# Fitting a minibinder to a Candolleomyces DRBM domain

Aromatic rings, short hydrophobic side chains and long basic ones lie close together on this DRBM domain-containing protein from Candolleomyces. The chemical problem at such a site is to cover the nonpolar surface without stranding the charges beside it.

Target sequence: MVDGACAKFNNATLRLWNGRITSVVYVWETNDPDSPWRAEARLLEGDVVVRKFAQSSADRKQTAKDIAAETAWTWLCARYPTYDLINV

Starting 92-residue minibinder: QKVSSETIRKLLELLLQRLKSKFDPQEMRLIRKVLEKAVAEVEAEGVEEEEVPPVFEIVVMRKAAEEGEFSDAQEDIVMDHIREQYEELQSQ

Backbone model:
């Protein structure tokens, strides 16, 4: 798992869209005792969701958030390779 | 340096030309409508040349949601072509 995945997702989003797009990681609790936390990274334009990323599941809240953010950040790096999003 | 109307409209022409063979006419009607609206918005806003692919892609996704939503295939194929065609235009 990448250290600071949530920050990397936020910084990559800022680099790509200069504040036009908001990066958000939603996290919620479930009834699954083995993986009680789920998270989903999203990109928003104002109040409109313009992209959702794959949901994560984890035993800890921060772990679920980090996995979801890493999924989004990795996707952005693959999609926009010329924008130097690896070192954000 | 803001993208010129000539460049963004050339991108539109190349996209429509490349996508026409990949979709049936009904699918292509939606794609054309969405892309035309997205080009008009980018022209009016004055987007910097280096920001065009990520900004245009977001505008396209929003216009698609407004007009009838793309299928997964329409979204994937259209988005892949945006980046490819703009990079080719800018490599001239």
């Amino acid at each position: 798992m990448v250290d600071g995945a949530c920050a990397k997702f936020n910084n990559a989003t800022l680099r790509l869209w200069n504040g036009r797009i908001t990066s958000v990681v939603y996290v919620w609790e479930t009834n699954d005792p083995d993986s009680p936390w789920r998270a989903e990274a999203r990109l928003l334009e104002g109040d409109v969701v313009v992209r959702k990323f794959a949901q994560s599941s984890a035993d800890r809240k921060q772990t679920a958030k980090d996995i979801a953010a890493e999924t989004a950040w990795t996707w952005l790096c693959a999609r926009y390779p010329t924008y130097d999003l690896i070192n954000v | 340096q803001k993208v010129s109307s000539e460049t963004i409209r050339k991108l539109l022409e190349l996209l429509l030309q490349r996508l026409k063979s990949k979709f049936d006419p009904q699918e292509m009607r939606l794609i054309r409508k969405v892309l035309e609206k997205a080009v008009a918005e980018v022209e009016a806003e004055g987007v910097e040349e280096e920001e065009v692919p990520p900004v245009f892609e977001i505008v396209v996704m929003r216009k698609a949601a407004e007009e009838g939503e793309f299928s997964d295939a329409q979204e994937d194929i259209v988005m892949d072509h945006i980046r490819e065609q703009y990079e080719e235009l800018q490599s001239q």

All structures and effects on binding here came from computation, not experiment. The starting sequence, which could not be placed reliably on the target, was the first working design.

## Candidate 1

With binder glutamate 45 changed to glutamine, isoleucine 58 to glutamine and glutamate 75 to asparagine, predicted binding worsened. Two charges and a hydrophobic side chain gave way to amides, but the placement stayed too uncertain to show why that hurt.

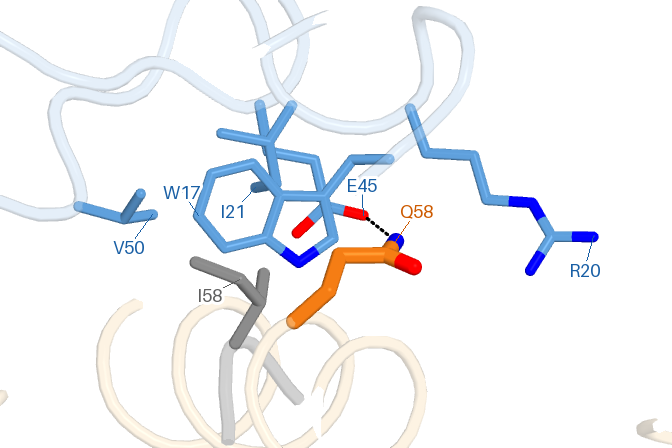
Binder isoleucine 58 (gray, old) to glutamine (orange, new), with target residues in blue, including Trp17, Ile21 and Val50. Each close-up shows one of several predicted models, with close polar atoms joined by dashes; only those that persist from model to model count as bonds in the text.

## Candidate 2

After proline 54 went to methionine and glutamate 57 to leucine, modelled binding moved downward. Making the binder's third helix more hydrophobic produced no dependable contacts.

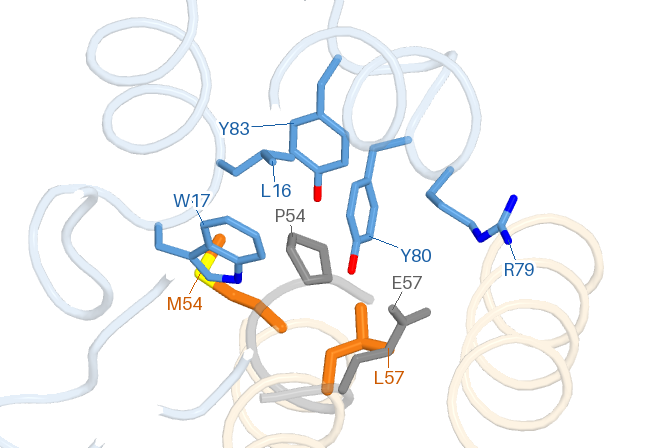
Proline 54 to methionine and glutamate 57 to leucine, with target Trp17, Arg79, Tyr80 and Tyr83.

## Candidate 3

Changing binder glutamate 45 to glutamine and glutamate 57 to lysine weakened predicted binding. Added positive charge might be unwelcome near target arginines, but no settled pose supported that inference.

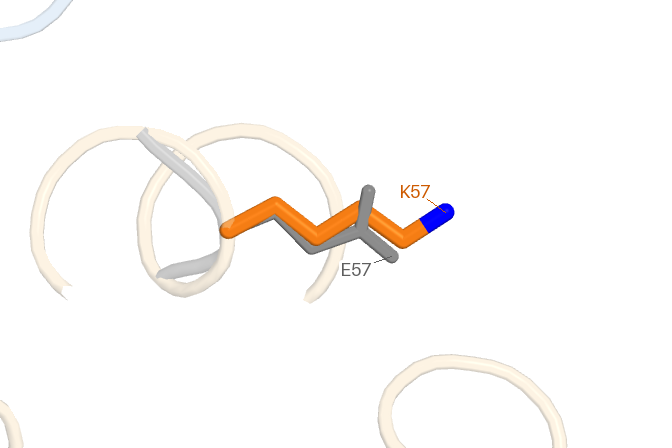
Glutamate 57 to lysine, with the old binder overlaid on the new pose and no target residue close enough to draw.

## Candidate 4

The computed outcome of binder glutamate 50 to proline and isoleucine 58 to threonine was a loss of binding. Both can be less helix-friendly than the residues they replaced, though the interface remained undefined.

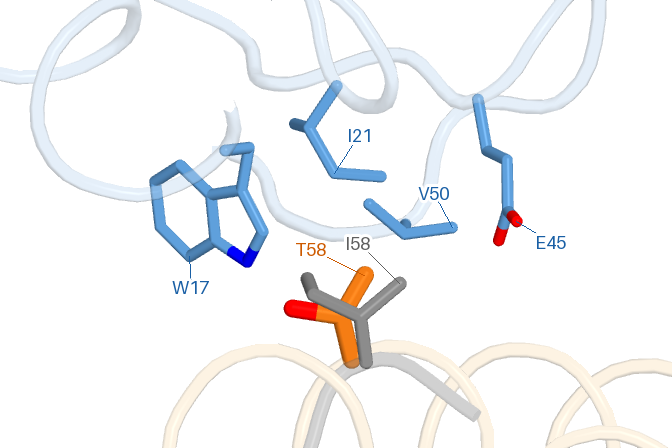
Isoleucine 58 to threonine, with target Trp17, Ile21 and Val50.

## Candidate 5

The variant changing binder arginine 62 and methionine 79 to tyrosine was predicted to bind worse than the working design. The new rings found no reliable seat, so contacts offered no explanation.

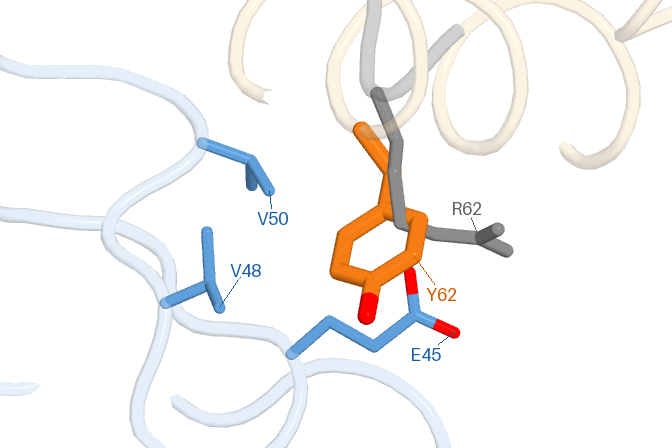
Arginine 62 to tyrosine, with target Glu45, Val48 and Val50.

## Candidate 6

With binder glutamate 50 changed to serine and aspartate 80 to phenylalanine, expected binding worsened. Removing these acids left the docking unresolved, and the starting sequence remained the working design.

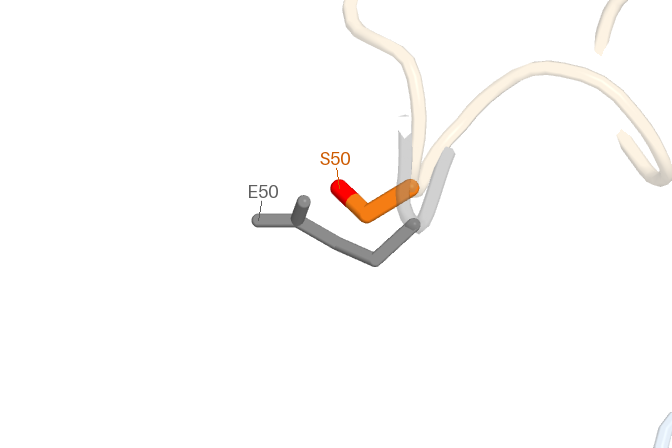
Glutamate 50 to serine, with no target residue close enough to draw.

## Candidate 7

After aspartate 72 went to asparagine, modelled binding moved upward, and the change was kept. A credible pose now appeared, with Asn72, in the binder's fourth helix, lying against target Arg51 and hydrogen-bonding to the backbone of target Lys52. An amide is about the size of a carboxylate but can also donate hydrogen bonds, which may suit the backbone of this strand.

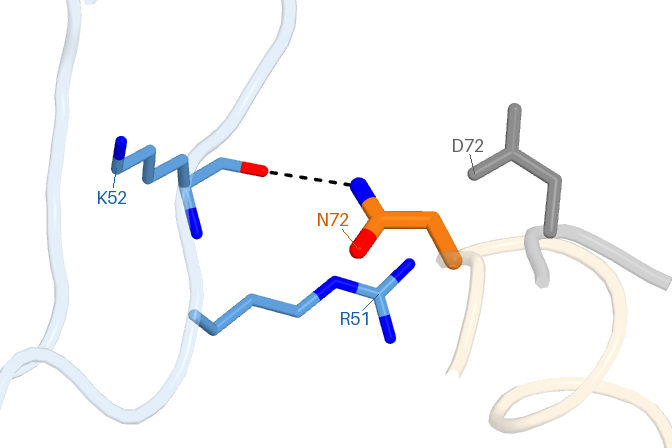
Aspartate 72 to asparagine beside target Arg51 and Lys52, with the old binder overlaid on the new pose.

## Candidate 8

Changing binder glutamate 75 to glutamine and methionine 79 to leucine greatly strengthened predicted binding, and both were carried forward. Glu75 had formed a salt bridge with target Arg51; Gln75 hydrogen-bonded to that arginine and to the target's Val50 backbone.

Leu79 rested on target Trp75 and Arg79 as methionine had, though a backbone hydrogen bond to Arg79 disappeared, as did binder Met61's contact with target Val50. The versatile amide or the less flexible leucine could have helped; their shares could not be separated.

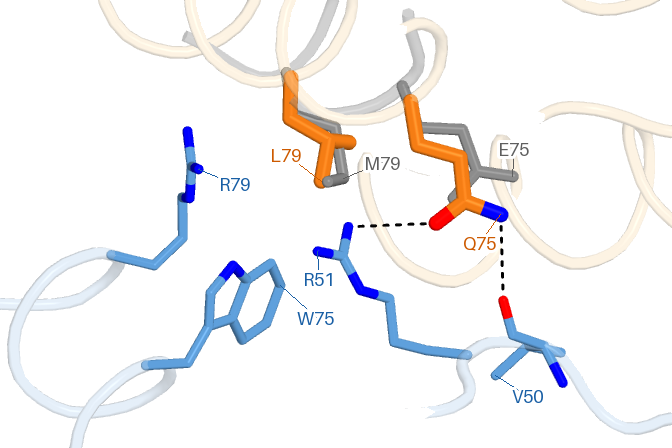
Methionine 79 to leucine and glutamate 75 to glutamine, with target Val50, Arg51, Trp75 and Arg79.

## Candidate 9

The computed outcome of binder glutamate 50 to proline, proline 53 to tyrosine and valine 55 to isoleucine was a large loss of binding. Yet Pro50 kept the backbone hydrogen bond to target Tyr83, Tyr53 leaned on target Tyr80 where proline had only grazed it, and position 55 still just brushed target Trp17 and Arg20. These contacts did not explain the loss; the binder's third helix may have been disturbed.

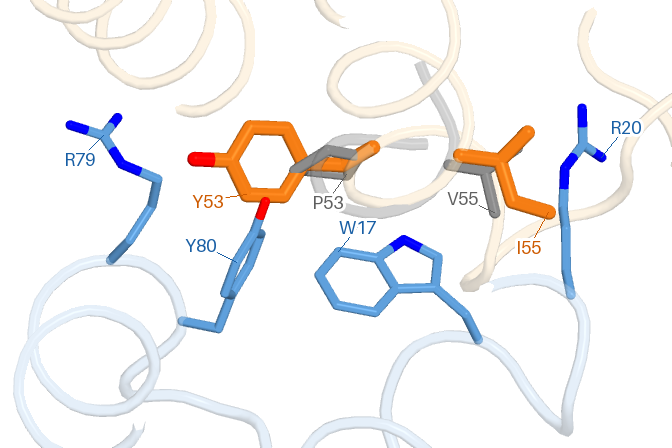
Proline 53 to tyrosine and valine 55 to isoleucine, with target Trp17, Arg20, Arg79 and Tyr80.

## Candidate 10

The binder leucine 79 to glycine variant was predicted to bind far worse than the working design. Leucine had covered target Trp75 and Arg79, whereas glycine scarcely reached the arginine. Binder Glu57 shifted from stacking against target Tyr80 to a salt bridge with Arg79, without making up the deficit. Lost hydrophobic cover probably mattered, and glycine may also have loosened the helix.

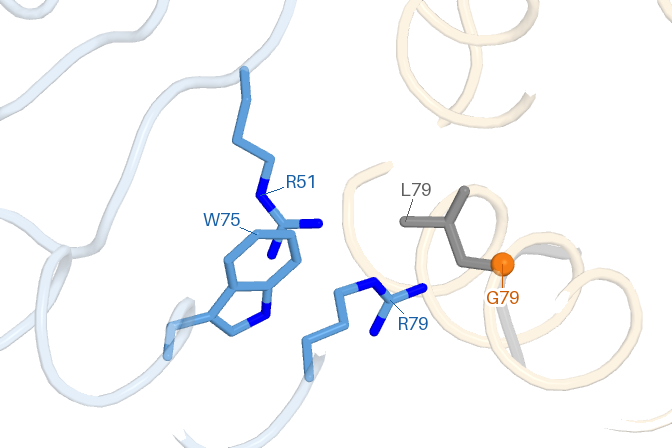
Leucine 79 to glycine, with target Arg51, Trp75 and Arg79.

## Candidate 11

With glutamate 57 shortened to aspartate, predicted binding worsened. Both acids lay against target Tyr80 and hydrogen-bonded to it, but binder Gln75 lost its bond to the target's Val50 backbone, while binder Met61 regained contact with Val50. Holding the tyrosine on a shorter tether may have shifted the binder.

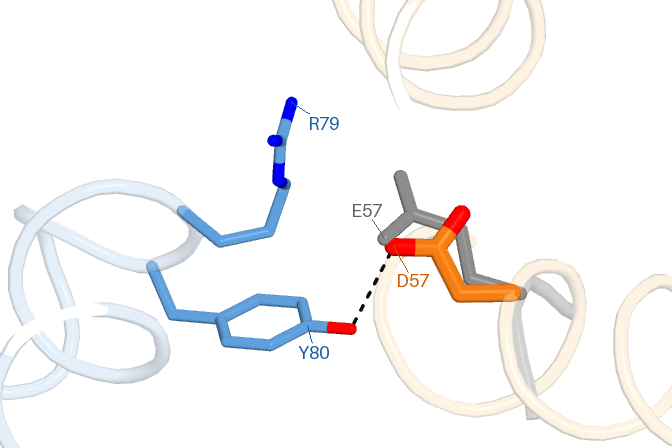
Glutamate 57 to aspartate, with target Arg79 and Tyr80.

## Candidate 12

After valine 34 went to isoleucine and isoleucine 58 to alanine, modelled binding moved downward. Position 34 made no lasting target contact either way. Ile58 had spanned target Trp17, Ile21 and Val50, but alanine fell short of the valine. Binder Met61 moved from target Arg51 onto Val50, yet the hydrophobic patch was probably left underfilled.

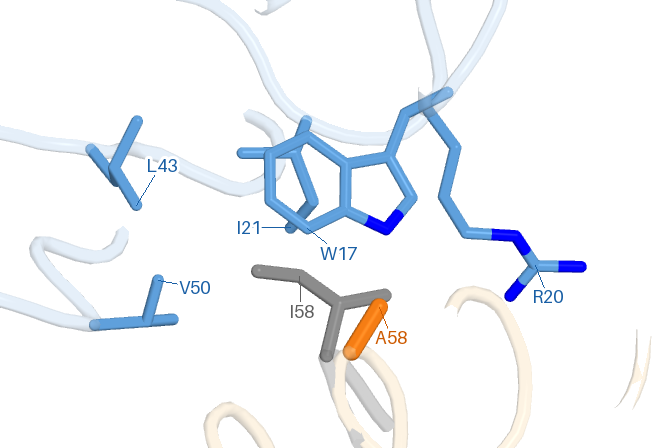
Isoleucine 58 to alanine, with target Trp17, Ile21, Leu43 and Val50.

## Candidate 13

Changing binder glutamine 1 to asparagine, aspartate 24 to glycine and glutamate 51 to arginine strengthened predicted binding, and all three entered the working design. Positions 1 and 24 sat in loops without persistent target contacts. Glu51 had only skimmed target Tyr83, whereas the longer arginine hydrogen-bonded to it and to the target's Leu16 backbone.

Binder Arg62 also settled onto target Val48 and escaped the like charge of target Arg20, while binder Glu57 lost its packing on Tyr80 and Gln75 its bond to the Val50 backbone. The new arginine was a plausible contributor, but was never tested alone.

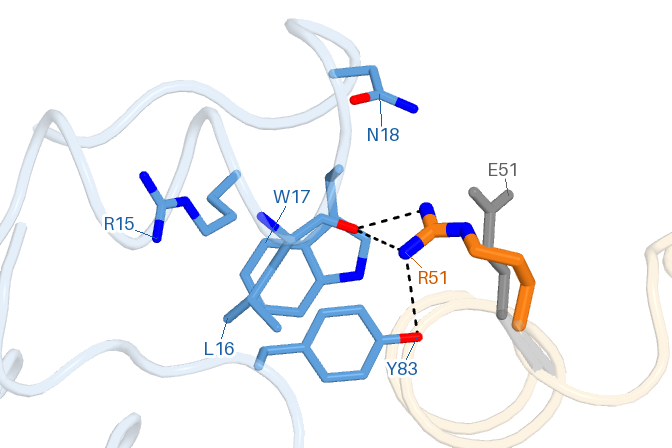
Glutamate 51 to arginine, with target Leu16, Trp17 and Tyr83.

## Candidate 14

The computed outcome of binder glutamate 48 to glutamine and isoleucine 58 to alanine was a loss of binding. Position 48, in a loop, never steadily engaged the target. Alanine again kept target Trp17 and Ile21 but missed Val50, and binder Met61 again left target Arg51. Binder Glu57 and Gln75 recovered their lost contacts to no avail. The repeat with a different companion change pointed toward position 58 needing bulk.

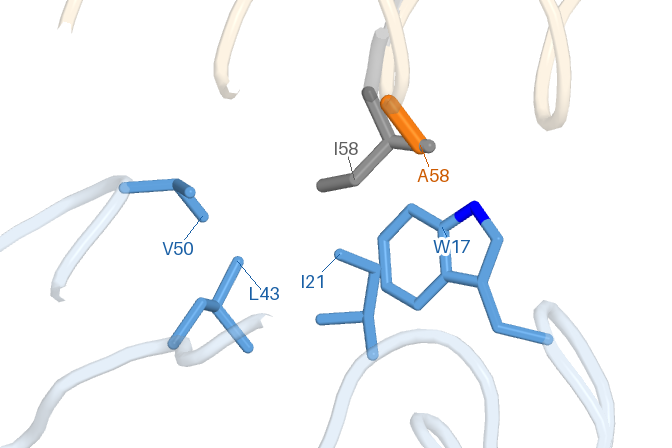
Isoleucine 58 to alanine, with target Trp17, Ile21 and Val50.

## Candidate 15

The asparagine 72 to tryptophan variant was predicted to bind far worse than the working design. The indole lay across target Arg51 and Lys52 but gave up the hydrogen bond to the lysine's backbone. Binder Leu79 also came off target Arg79, although binder Pro54 and Glu57 gained packing on target Trp17 and Tyr80, respectively. Extra surface apparently could not replace a small, well-placed amide.

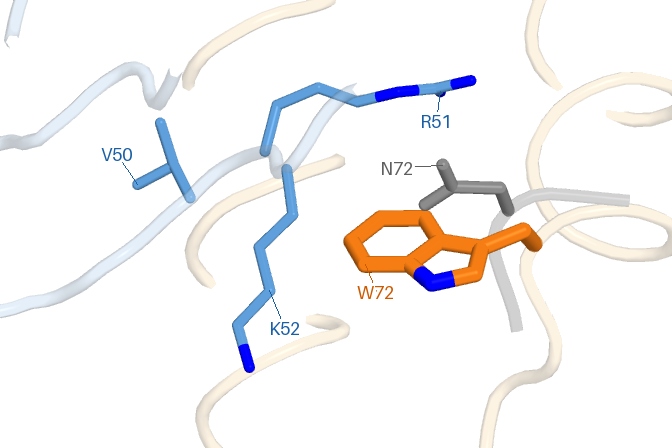
Asparagine 72 to tryptophan, with target Val50, Arg51 and Lys52.

## Candidate 16

With alanine 65 changed to methionine, predicted binding worsened. Alanine had lightly touched target Val48, Val49 and Val50, while methionine pressed on Val49. Binder Gln75 lost its hydrogen bond to target Arg51, and binder Arg62 again approached target Arg20, suggesting that the added bulk nudged the helices out of position.

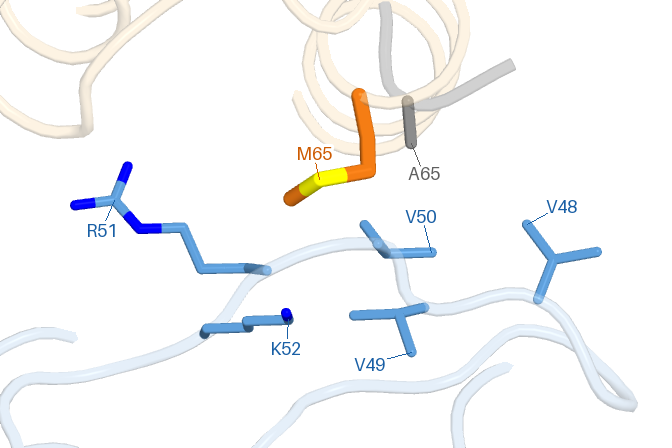
Alanine 65 to methionine, with target Val48, Val49, Val50 and Arg51.

## What the target wanted

Candidate 13 was the best design, with a confidently modelled interface and far better predicted binding than the start. It carried Asn1, Gly24, Arg51, Asn72, Gln75 and Leu79.

Final sequence: NKVSSETIRKLLELLLQRLKSKFGPQEMRLIRKVLEKAVAEVEAEGVEEERVPPVFEIVVMRKAAEEGEFSNAQQDIVLDHIREQYEELQSQ

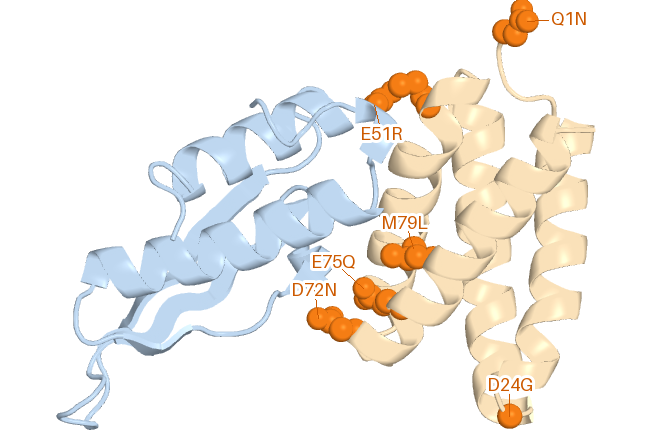
The final complex, with the target pale blue, the binder pale orange and side chains differing from the start as orange spheres.

The predictions favored an interface carried by the binder's third and fourth helices. Its hydrophobic contacts came from Ile58 on target Trp17, Ile21 and Val50, Met61 on target Val50, Arg51 and Trp75, Leu79 on target Trp75 and Arg79, and Pro54 on target Tyr80 and Tyr83. Along the target's Arg51–Lys52 strand they favored amides, clearly at binder position 72 and more tentatively at 75. A long hydrogen-bond donor at binder position 51 appeared to suit target Leu16 and Tyr83.

Complementary charges completed the model, though most were not tested individually. Binder Glu41 and Glu45 paired with target Arg20, binder Glu57 and Asp80 with target Arg79, binder Asp76 with target Arg51, and binder Arg62 with target Glu45.

The predictions argued against stripping the side chain at binder position 79, shortening the acid at 57 and, probably, shrinking 58. They also disfavored added bulk at 65 or 72, where new packing came with lost hydrogen bonds.